# An antibody Fv at a tryptophan-bearing site on guanylate kinase

A tryptophan on a helix, flanked by a glycine and an aspartate, was the most distinctive residue of this site on a bacterial guanylate kinase. A second tryptophan lay on a nearby strand. The binder was an antibody Fv, numbered here sequentially along each chain. All structures and outcomes below were computed, and none was tested by experiment.

Target sequence: MMPKGRLFIVSGPSGVGKSTLINRFLGEDDRSTFSISCTTRPKRPHEIEGKDYHFIDNDQFRDLVGWDHFLEWEEVHGYFYGTPAHEILHNLERGVDVVLDIDVKGALTIRQKCPRAYLIFIEPPSVDDLIRRLSLRGEQEIAKRMQRVREEMSKKDLFDCAIINDTLRSAYETFKSVISEARRQEHGKNNC

Starting design: VH: EVKLEESGGGLVQPGGSMKLSCAASGFNFSRRFMDWVRQSPEKGLEWVAEITSKPFSRATNYAESVKGRFTISRDDSRSVVYLQMNNLKPEDTGIYYCTGAAMRYWGQGTTLTVSS VL: DIVLTQSPASLAVSLGQRATISCRASESLQGIFGSGLNWFQQKAGQPPKFLIYAASNLGSGVPARFSGSGSGTDFSLIIHPVEEDDTAVYFCQQLKSSPRTFGGGTKLEIK

Backbone model:
Amino acid sequence: MMPKGRLFIVSGPSGVGKSTLINRFLGEDDRSTFSISCTTRPKRPHEIEGKDYHFIDNDQFRDLVGWDHFLEWEEVHGYFYGTPAHEILHNLERGVDVVLDIDVKGALTIRQKCPRAYLIFIEPPSVDDLIRRLSLRGEQEIAKRMQRVREEMSKKDLFDCAIINDTLRSAYETFKSVISEARRQEHGKNNC
Amino acid sequence: EVKLEESGGGLVQPGGSMKLSCAASGFNFSRRFMDWVRQSPEKGLEWVAEITSKPFSRATNYAESVKGRFTISRDDSRSVVYLQMNNLKPEDTGIYYCTGAAMRYWGQGTTLTVSS
Amino acid sequence: DIVLTQSPASLAVSLGQRATISCRASESLQGIFGSGLNWFQQKAGQPPKFLIYAASNLGSGVPARFSGSGSGTDFSLIIHPVEEDDTAVYFCQQLKSSPRTFGGGTKLEIK
Repeated sequence: MMPKGRLFIVSGPSGVGKSTLINRFLGEDDRSTFSISCTTRPKRPHEIEGKDYHFIDNDQFRDLVGWDHFLEWEEVHGYFYGTPAHEILHNLERGVDVVLDIDVKGALTIRQKCPRAYLIFIEPPSVDDLIRRLSLRGEQEIAKRMQRVREEMSKKDLFDCAIINDTLRSAYETFKSVISEARRQEHGKNNC
Repeated sequence: EVKLEESGGGLVQPGGSMKLSCAASGFNFSRRFMDWVRQSPEKGLEWVAEITSKPFSRATNYAESVKGRFTISRDDSRSVVYLQMNNLKPEDTGIYYCTGAAMRYWGQGTTLTVSS
Repeated sequence: DIVLTQSPASLAVSLGQRATISCRASESLQGIFGSGLNWFQQKAGQPPKFLIYAASNLGSGVPARFSGSGSGTDFSLIIHPVEEDDTAVYFCQQLKSSPRTFGGGTKLEIK
């Protein structure tokens, strides 16, 4: 029997550098793929259908929810985001690891359905550093975003691992090490 | 363990009204869409109504044969879905099932008989 | 409305053999992430029991002797090996469009 792939779920506050870590890992690792989410948010000019998201309308999203096609879904700032189950389960069954970039609430929802999932939380070295990163990116309503950040940080201990992203190089080496260690661990749990 | 328990069926005359209830437990009811499906020997299984969850404004949808006569509703605090049926016709006779989560969960059904 | 036509209307299969039940849709059920077709089992006096979603995925707790295949308009439910407990009526159902519709059912008997 071929060993199943494993689901790696990466969460952390906006602005913490999750995308950079994930993109570098996917560019260097040949044993994993990225799960492309669905969203009802309009596509931005630089985004690519089928790479950044599956951009769908509200009726399509509602139908997929009603058909139970998502491992998890959430409403964020008036738009829906969802993690399609079929492509993930297909890759896991054929021995390919899958990387998800989703919010903390979605990660914990999937943990309940997929006990084999490995959950990684990316955190800033300090709250002040995150405020600085968000300000440099031109983010608006920082006070409102910080309320969400505090909620997310309060749940990091529910994850299998937390990684402080103080420098990209250090965080990335830790990220690779964590995944390598998780790949060596047993597969005693059944779902996903 | 998921449980869906329908109640409220019975005998009613044409033109009458009846309200069905379905008590749900064992799953995240407030996030799930819920449906009513009926079954008769003549028409087999027939979808009747859907109610979505709160993030989708609890929007409702109805089969054309019942539109304007039936109303689906839900009480998320009690985990109950309802079907108010008015102006009942003999062709509404059947077993009414409460279903949820893309029809993964089904109740035992409650029988409605519309006859004079 | 999408019409689902099941065949055969009934069949009898020897214990341990293969049963194949067909469902044909009046239009394509292809969606963004596969086909919107479910299969259900209904035993006498019981509600329908969920078997297969998205044409080929087994529901939780469903024995591996059940399988589904097909895409577009043509779908099959396969039971192999058939056991005595499989005596039931089997229904397909589409989720591609409103209203949601069901096939007329196929009665399976074990010889």

In the starting model, the heavy chain covered the target's helix from Phe61 to Trp67, the loop residue Asp68 and the strand residues Trp73, Glu74 and Phe80. The light chain met Trp67 and a patch around Leu64. Each round was compared with the incumbent, the best design so far.

## Round 1: light Lys96Tyr

Light Lys96Tyr was predicted to leave the stability of the complex about the same. The CDR-L3 lysine only grazed the target's Trp67, and the tyrosine came no closer to packing against it. The starting design remained the incumbent.

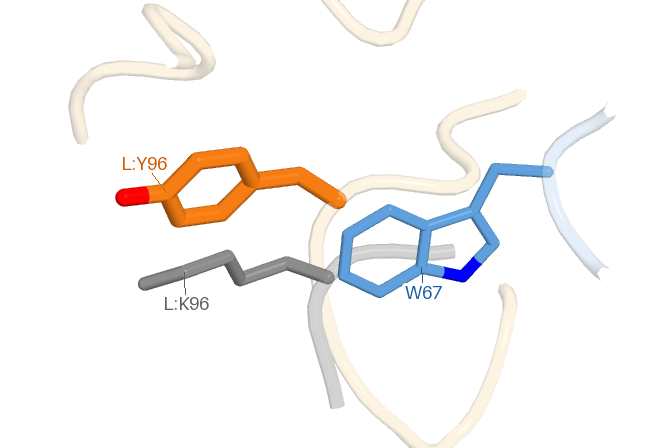
Light Lys96Tyr beside Trp67, with the old side chain in gray, the new one in orange and the target in blue. Only one of the repeated predictions is pictured each time, with dashes for its possible hydrogen bonds; some don't hold up in repeat predictions, and the text doesn't count them.

## Round 2: heavy Phe56Asp

Heavy Phe56Asp was expected to hurt. The CDR-H2 phenylalanine had rested against the target's Phe61, Arg62, Val65, Trp73 and Phe80, a largely nonpolar surface. Aspartate lost this packing and lay near the like charge of the target's Glu75.

The binder also shifted. Heavy Arg32 gained a hydrogen bond to the backbone of target Val65, but heavy Phe33 left Gly66, heavy Pro55 left Trp73, and heavy Glu50 approached the target's acidic Asp59. A small, charged group probably could not stand in for the ring, and it was not kept.

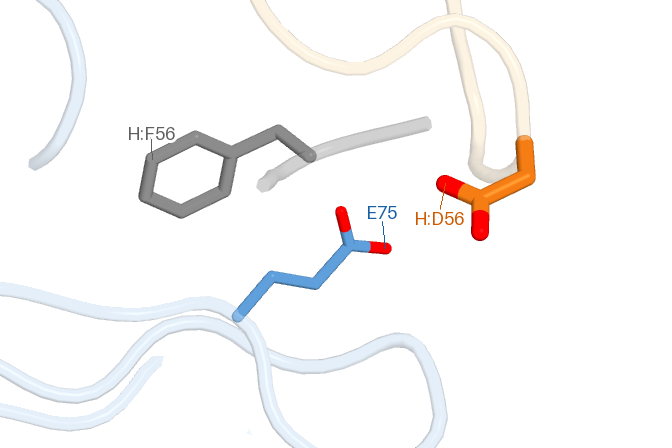
Heavy Phe56Asp near the target's Glu75, with the old binder laid onto the new pose.

## Round 3: heavy Ala102Ile

A large destabilization was predicted for heavy Ala102Ile, and it was discarded. The CDR-H3 alanine had packed against the target's Trp67, whereas the variant could not be placed reliably on the target. Isoleucine is bulkier and branches close to the backbone, so crowding was a plausible cause.

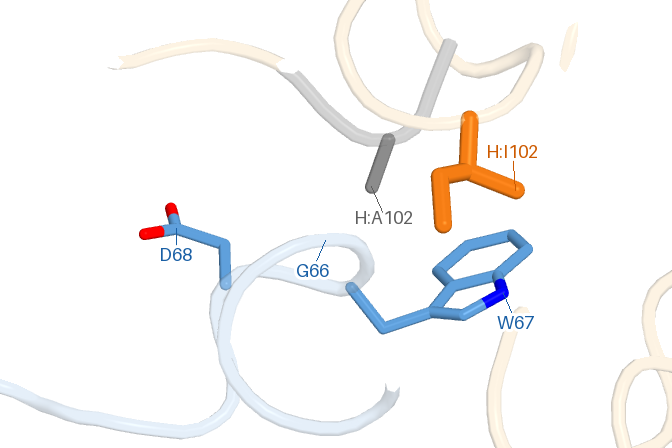
Heavy Ala102Ile with the target's Gly66, Trp67 and Asp68.

## Round 4: heavy Arg104Phe + light Asn57Tyr

Together, heavy Arg104Phe + light Asn57Tyr were predicted to destabilize the complex. Arg104, in CDR-H3, had packed against the target's Asp68 and formed a salt bridge with it, while phenylalanine found no lasting partner. In CDR-L2, the tyrosine packed against target His86 and His90, where asparagine had only brushed His86. The lost charge pair may have outweighed the new packing, but neither substitution was tested alone. Both were dropped.

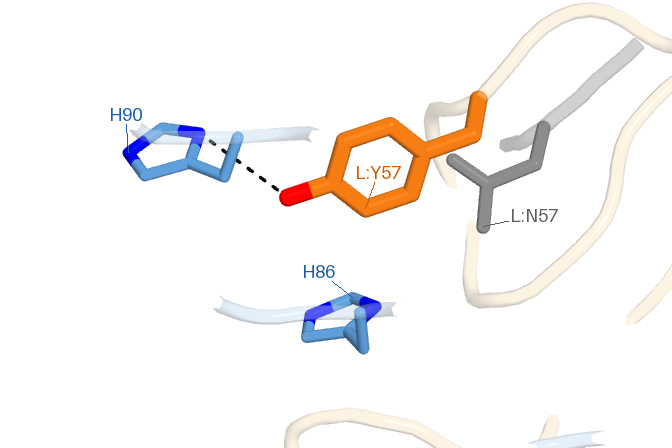
Light Asn57Tyr with the target's His86 and His90.

## Round 5: light Asn57Glu

Light Asn57Glu was expected neither to help nor to hurt. Like asparagine, glutamate merely skimmed the target's helical His86. The added charge apparently found little to engage at this edge of the interface, and the incumbent stood.

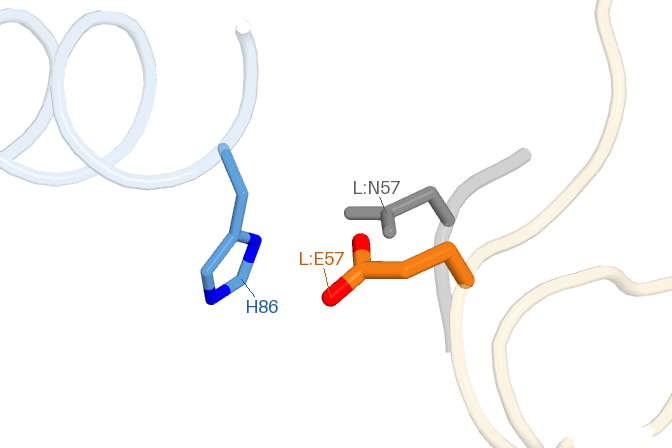
Light Asn57Glu beside the target's His86.

## Round 6: heavy Pro55Tyr

With heavy Pro55Tyr, predicted stability was essentially unchanged. The CDR-H2 proline packed against the target's Trp73 and Phe80, and tyrosine retained only the contact with Trp73. The position seemed to tolerate a larger ring without profiting from it, so proline stayed.

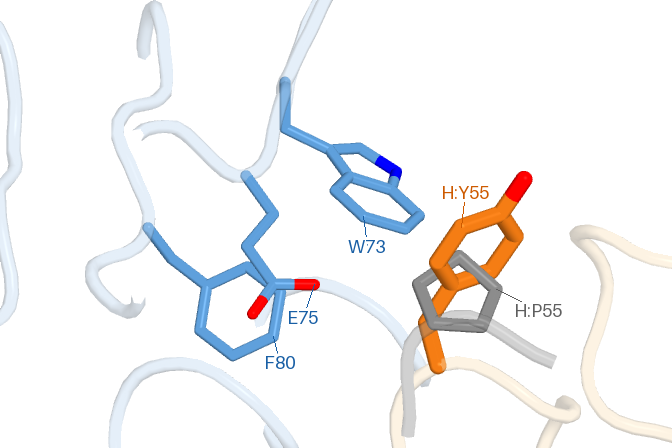
Heavy Pro55Tyr with the target's Trp73, Glu75 and Phe80.

## Round 7: heavy Arg31Val + heavy Phe33Gln

Heavy Arg31Val + heavy Phe33Gln were expected to hurt severely. In CDR-H1, Arg31 had packed against the target's Trp73, hydrogen-bonded to its backbone and formed a salt bridge with Glu74. Phe33 had covered Arg62, Val65 and Gly66 on the target's helix.

The variant had no dependable binding geometry and was rejected. Valine cannot supply arginine's charge or side-chain hydrogen bonds, and glutamine lacks a broad nonpolar face, so either loss or both could have been responsible.

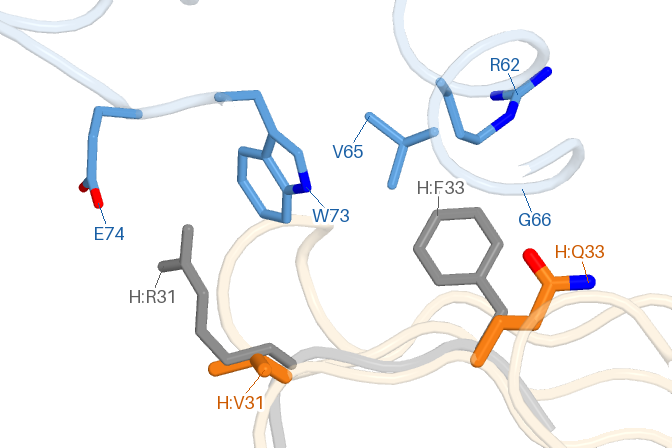
Heavy Arg31Val + heavy Phe33Gln with the target's Arg62, Val65, Gly66, Trp73 and Glu74, the variant laid onto the earlier design's pose.

## Round 8: heavy Phe56Arg + light Phe33Thr

The combination heavy Phe56Arg + light Phe33Thr was predicted to destabilize the complex greatly. Heavy Phe56 had occupied the patch around the target's Val65, and light Phe33, in CDR-L1, had packed against target Cys38, His54, Leu64 and Pro84. Without these rings, the modelled binder settled into no trustworthy position. Arginine may have been unwelcome near the target's Arg62, and threonine too small to cover its patch, but their effects could not be separated. Neither was kept.

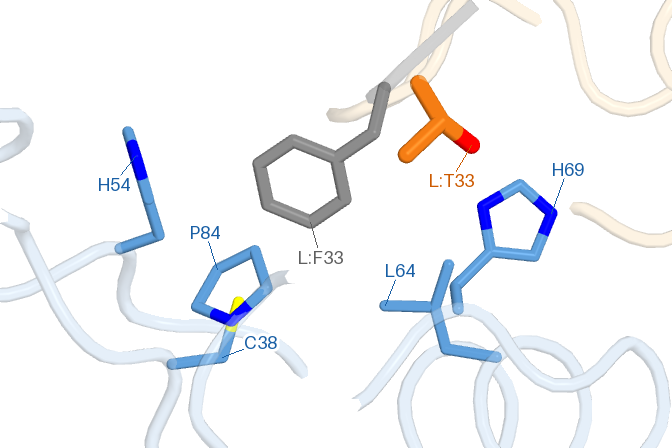
Light Phe33Thr with the target's Cys38, His54, Leu64, His69 and Pro84.

## Round 9: heavy Arg32Lys

Heavy Arg32Lys made no appreciable difference to predicted stability. At this CDR-H1 position, lysine preserved both the salt bridge to the target's Asp68 and the potentially repulsive approach to its Lys113. Elsewhere, light Phe33 gained contact with target His69. Either cation appeared to serve, and the incumbent kept arginine.

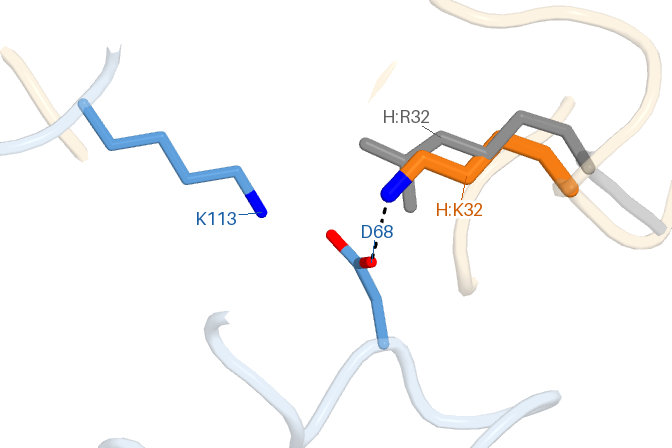
Heavy Arg32Lys with the target's Asp68 and Lys113.

## Round 10: light Lys96Asn

The predicted effect of light Lys96Asn was negligible, and it was not adopted. Asparagine, like lysine and tyrosine, stayed at the fringe of the target's Trp67. Similar results from such different side chains suggested that this position contributed little.

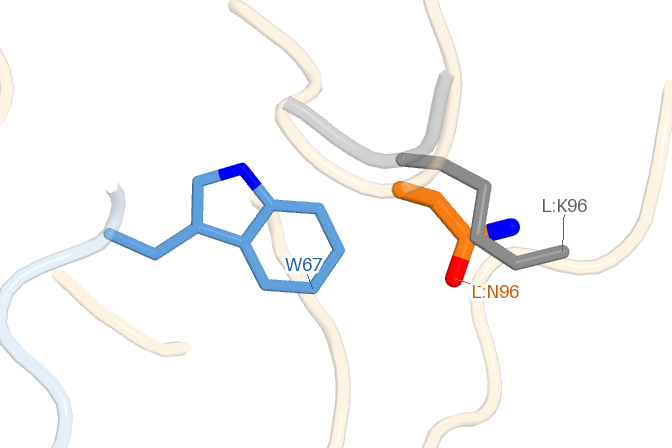
Light Lys96Asn beside the target's Trp67.

## Round 11: light Tyr53Arg

Light Tyr53Arg was predicted neither to stabilize nor to destabilize the complex. The framework tyrosine had only glancing contact with the target's Leu89, whereas arginine donated a hydrogen bond to the backbone of target Asp68. The contacts did not explain why this bond brought no gain. Tyrosine was retained.

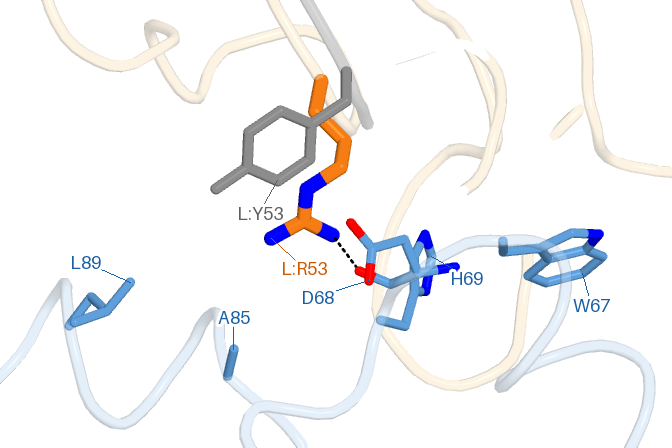
Light Tyr53Arg with the target's Trp67, Asp68, His69, Ala85 and Leu89.

## Round 12: heavy Ala102Gly + light Lys96Tyr

Heavy Ala102Gly + light Lys96Tyr left predicted stability level with the incumbent's and were not carried forward. Glycine traded alanine's packing against the target's Trp67 for a hydrogen bond between its own backbone and that of target Gly66. The tyrosine again only grazed Trp67. Since it had been neutral alone, glycine was probably near neutral too, consistent with a close approach that admitted small residues but not isoleucine.

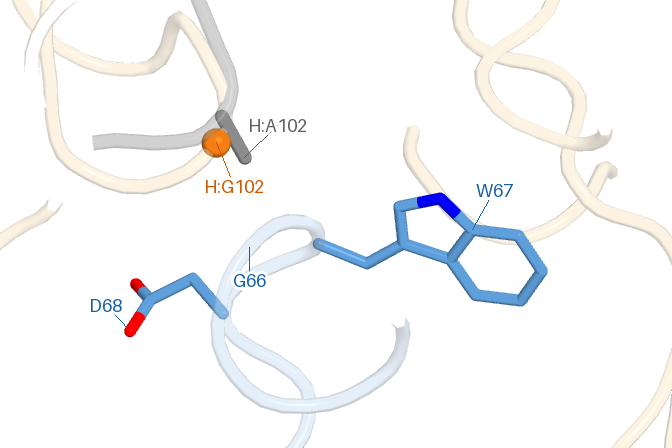
Heavy Ala102Gly with the target's Gly66, Trp67 and Asp68.

## Round 13: heavy Ser53Val

Heavy Ser53Val was expected to help. The CDR-H2 serine had scarcely reached the target's Trp73, while valine packed against it. Replacing a small polar side chain with a compact hydrocarbon probably buried more of the tryptophan's surface. This variant became the incumbent.

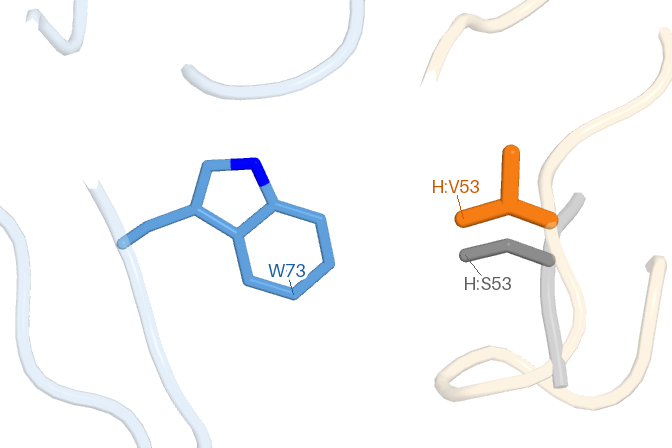
Heavy Ser53Val beside the target's Trp73.

## Round 14: heavy Phe33Tyr + heavy Phe56Tyr

Added to heavy Val53, heavy Phe33Tyr + heavy Phe56Tyr were predicted to stabilize the complex further, and both were kept. Tyr33 retained packing on the target's Gly66 but lost Arg62 and Val65. Tyr56 retained Arg62 and Val65 but lost Phe61, Trp73 and Phe80.

Elsewhere, heavy Arg104 gained hydrogen bonds to the backbone of target Trp67 and Asp68, light Ile32 gained packing on target Ile56, and light Phe33 lost contact with target Pro84. The tyrosines' own contacts did not explain the gain, which may have come from a subtle reseating of the binder. Neither could be credited alone.

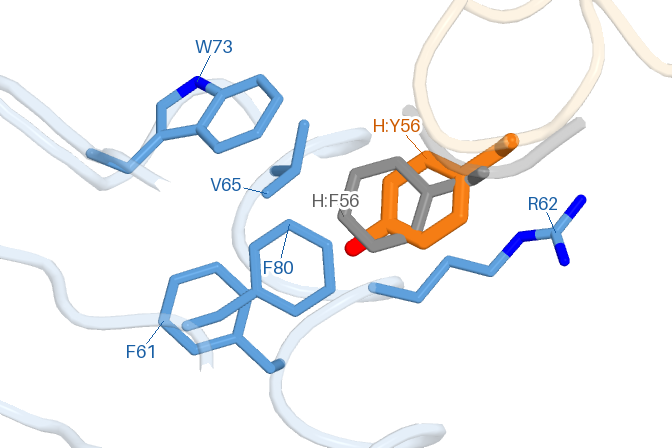
Heavy Phe56Tyr with the target's Phe61, Arg62, Val65, Trp73 and Phe80.

## What the target favored

The best design carried heavy Phe33Tyr + heavy Ser53Val + heavy Phe56Tyr. It was predicted to form a more stable complex than the starting design, with moderate confidence in the modelled interface.

Final design: VH: EVKLEESGGGLVQPGGSMKLSCAASGFNFSRRYMDWVRQSPEKGLEWVAEITVKPYSRATNYAESVKGRFTISRDDSRSVVYLQMNNLKPEDTGIYYCTGAAMRYWGQGTTLTVSS VL: DIVLTQSPASLAVSLGQRATISCRASESLQGIFGSGLNWFQQKAGQPPKFLIYAASNLGSGVPARFSGSGSGTDFSLIIHPVEEDDTAVYFCQQLKSSPRTFGGGTKLEIK

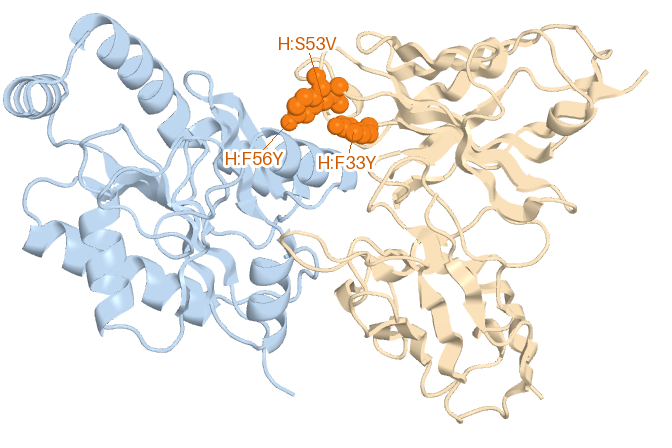
The whole final complex, with the target in pale blue, the binder in pale orange and the side chains that differ from the start as orange spheres.

The predictions favored aromatic rings at heavy 33 and 56 against the target's helix, best as a pair of tyrosines, and a compact nonpolar residue at heavy 53 against Trp73. Heavy 102 suited alanine or glycine beside the target's Gly66 and Trp67.

They also supported keeping positive side chains at heavy 32 and 104 for the target's Asp68, arginine at heavy 31 for Trp73 and Glu74, and phenylalanine at light 33 for the Leu64 patch. The evidence for heavy 31, heavy 104 and light 33 came from paired substitutions and was less direct. Light Leu95 held the target's Trp67 through packing and a backbone hydrogen bond, but was never varied.

Heavy 55 and light 53, 57 and 96 accepted single substitutions without predicted benefit. The models argued most clearly against branched bulk at heavy 102 and aspartate at heavy 56, and more broadly against replacing the interface's phenylalanines with nonaromatic polar or charged side chains.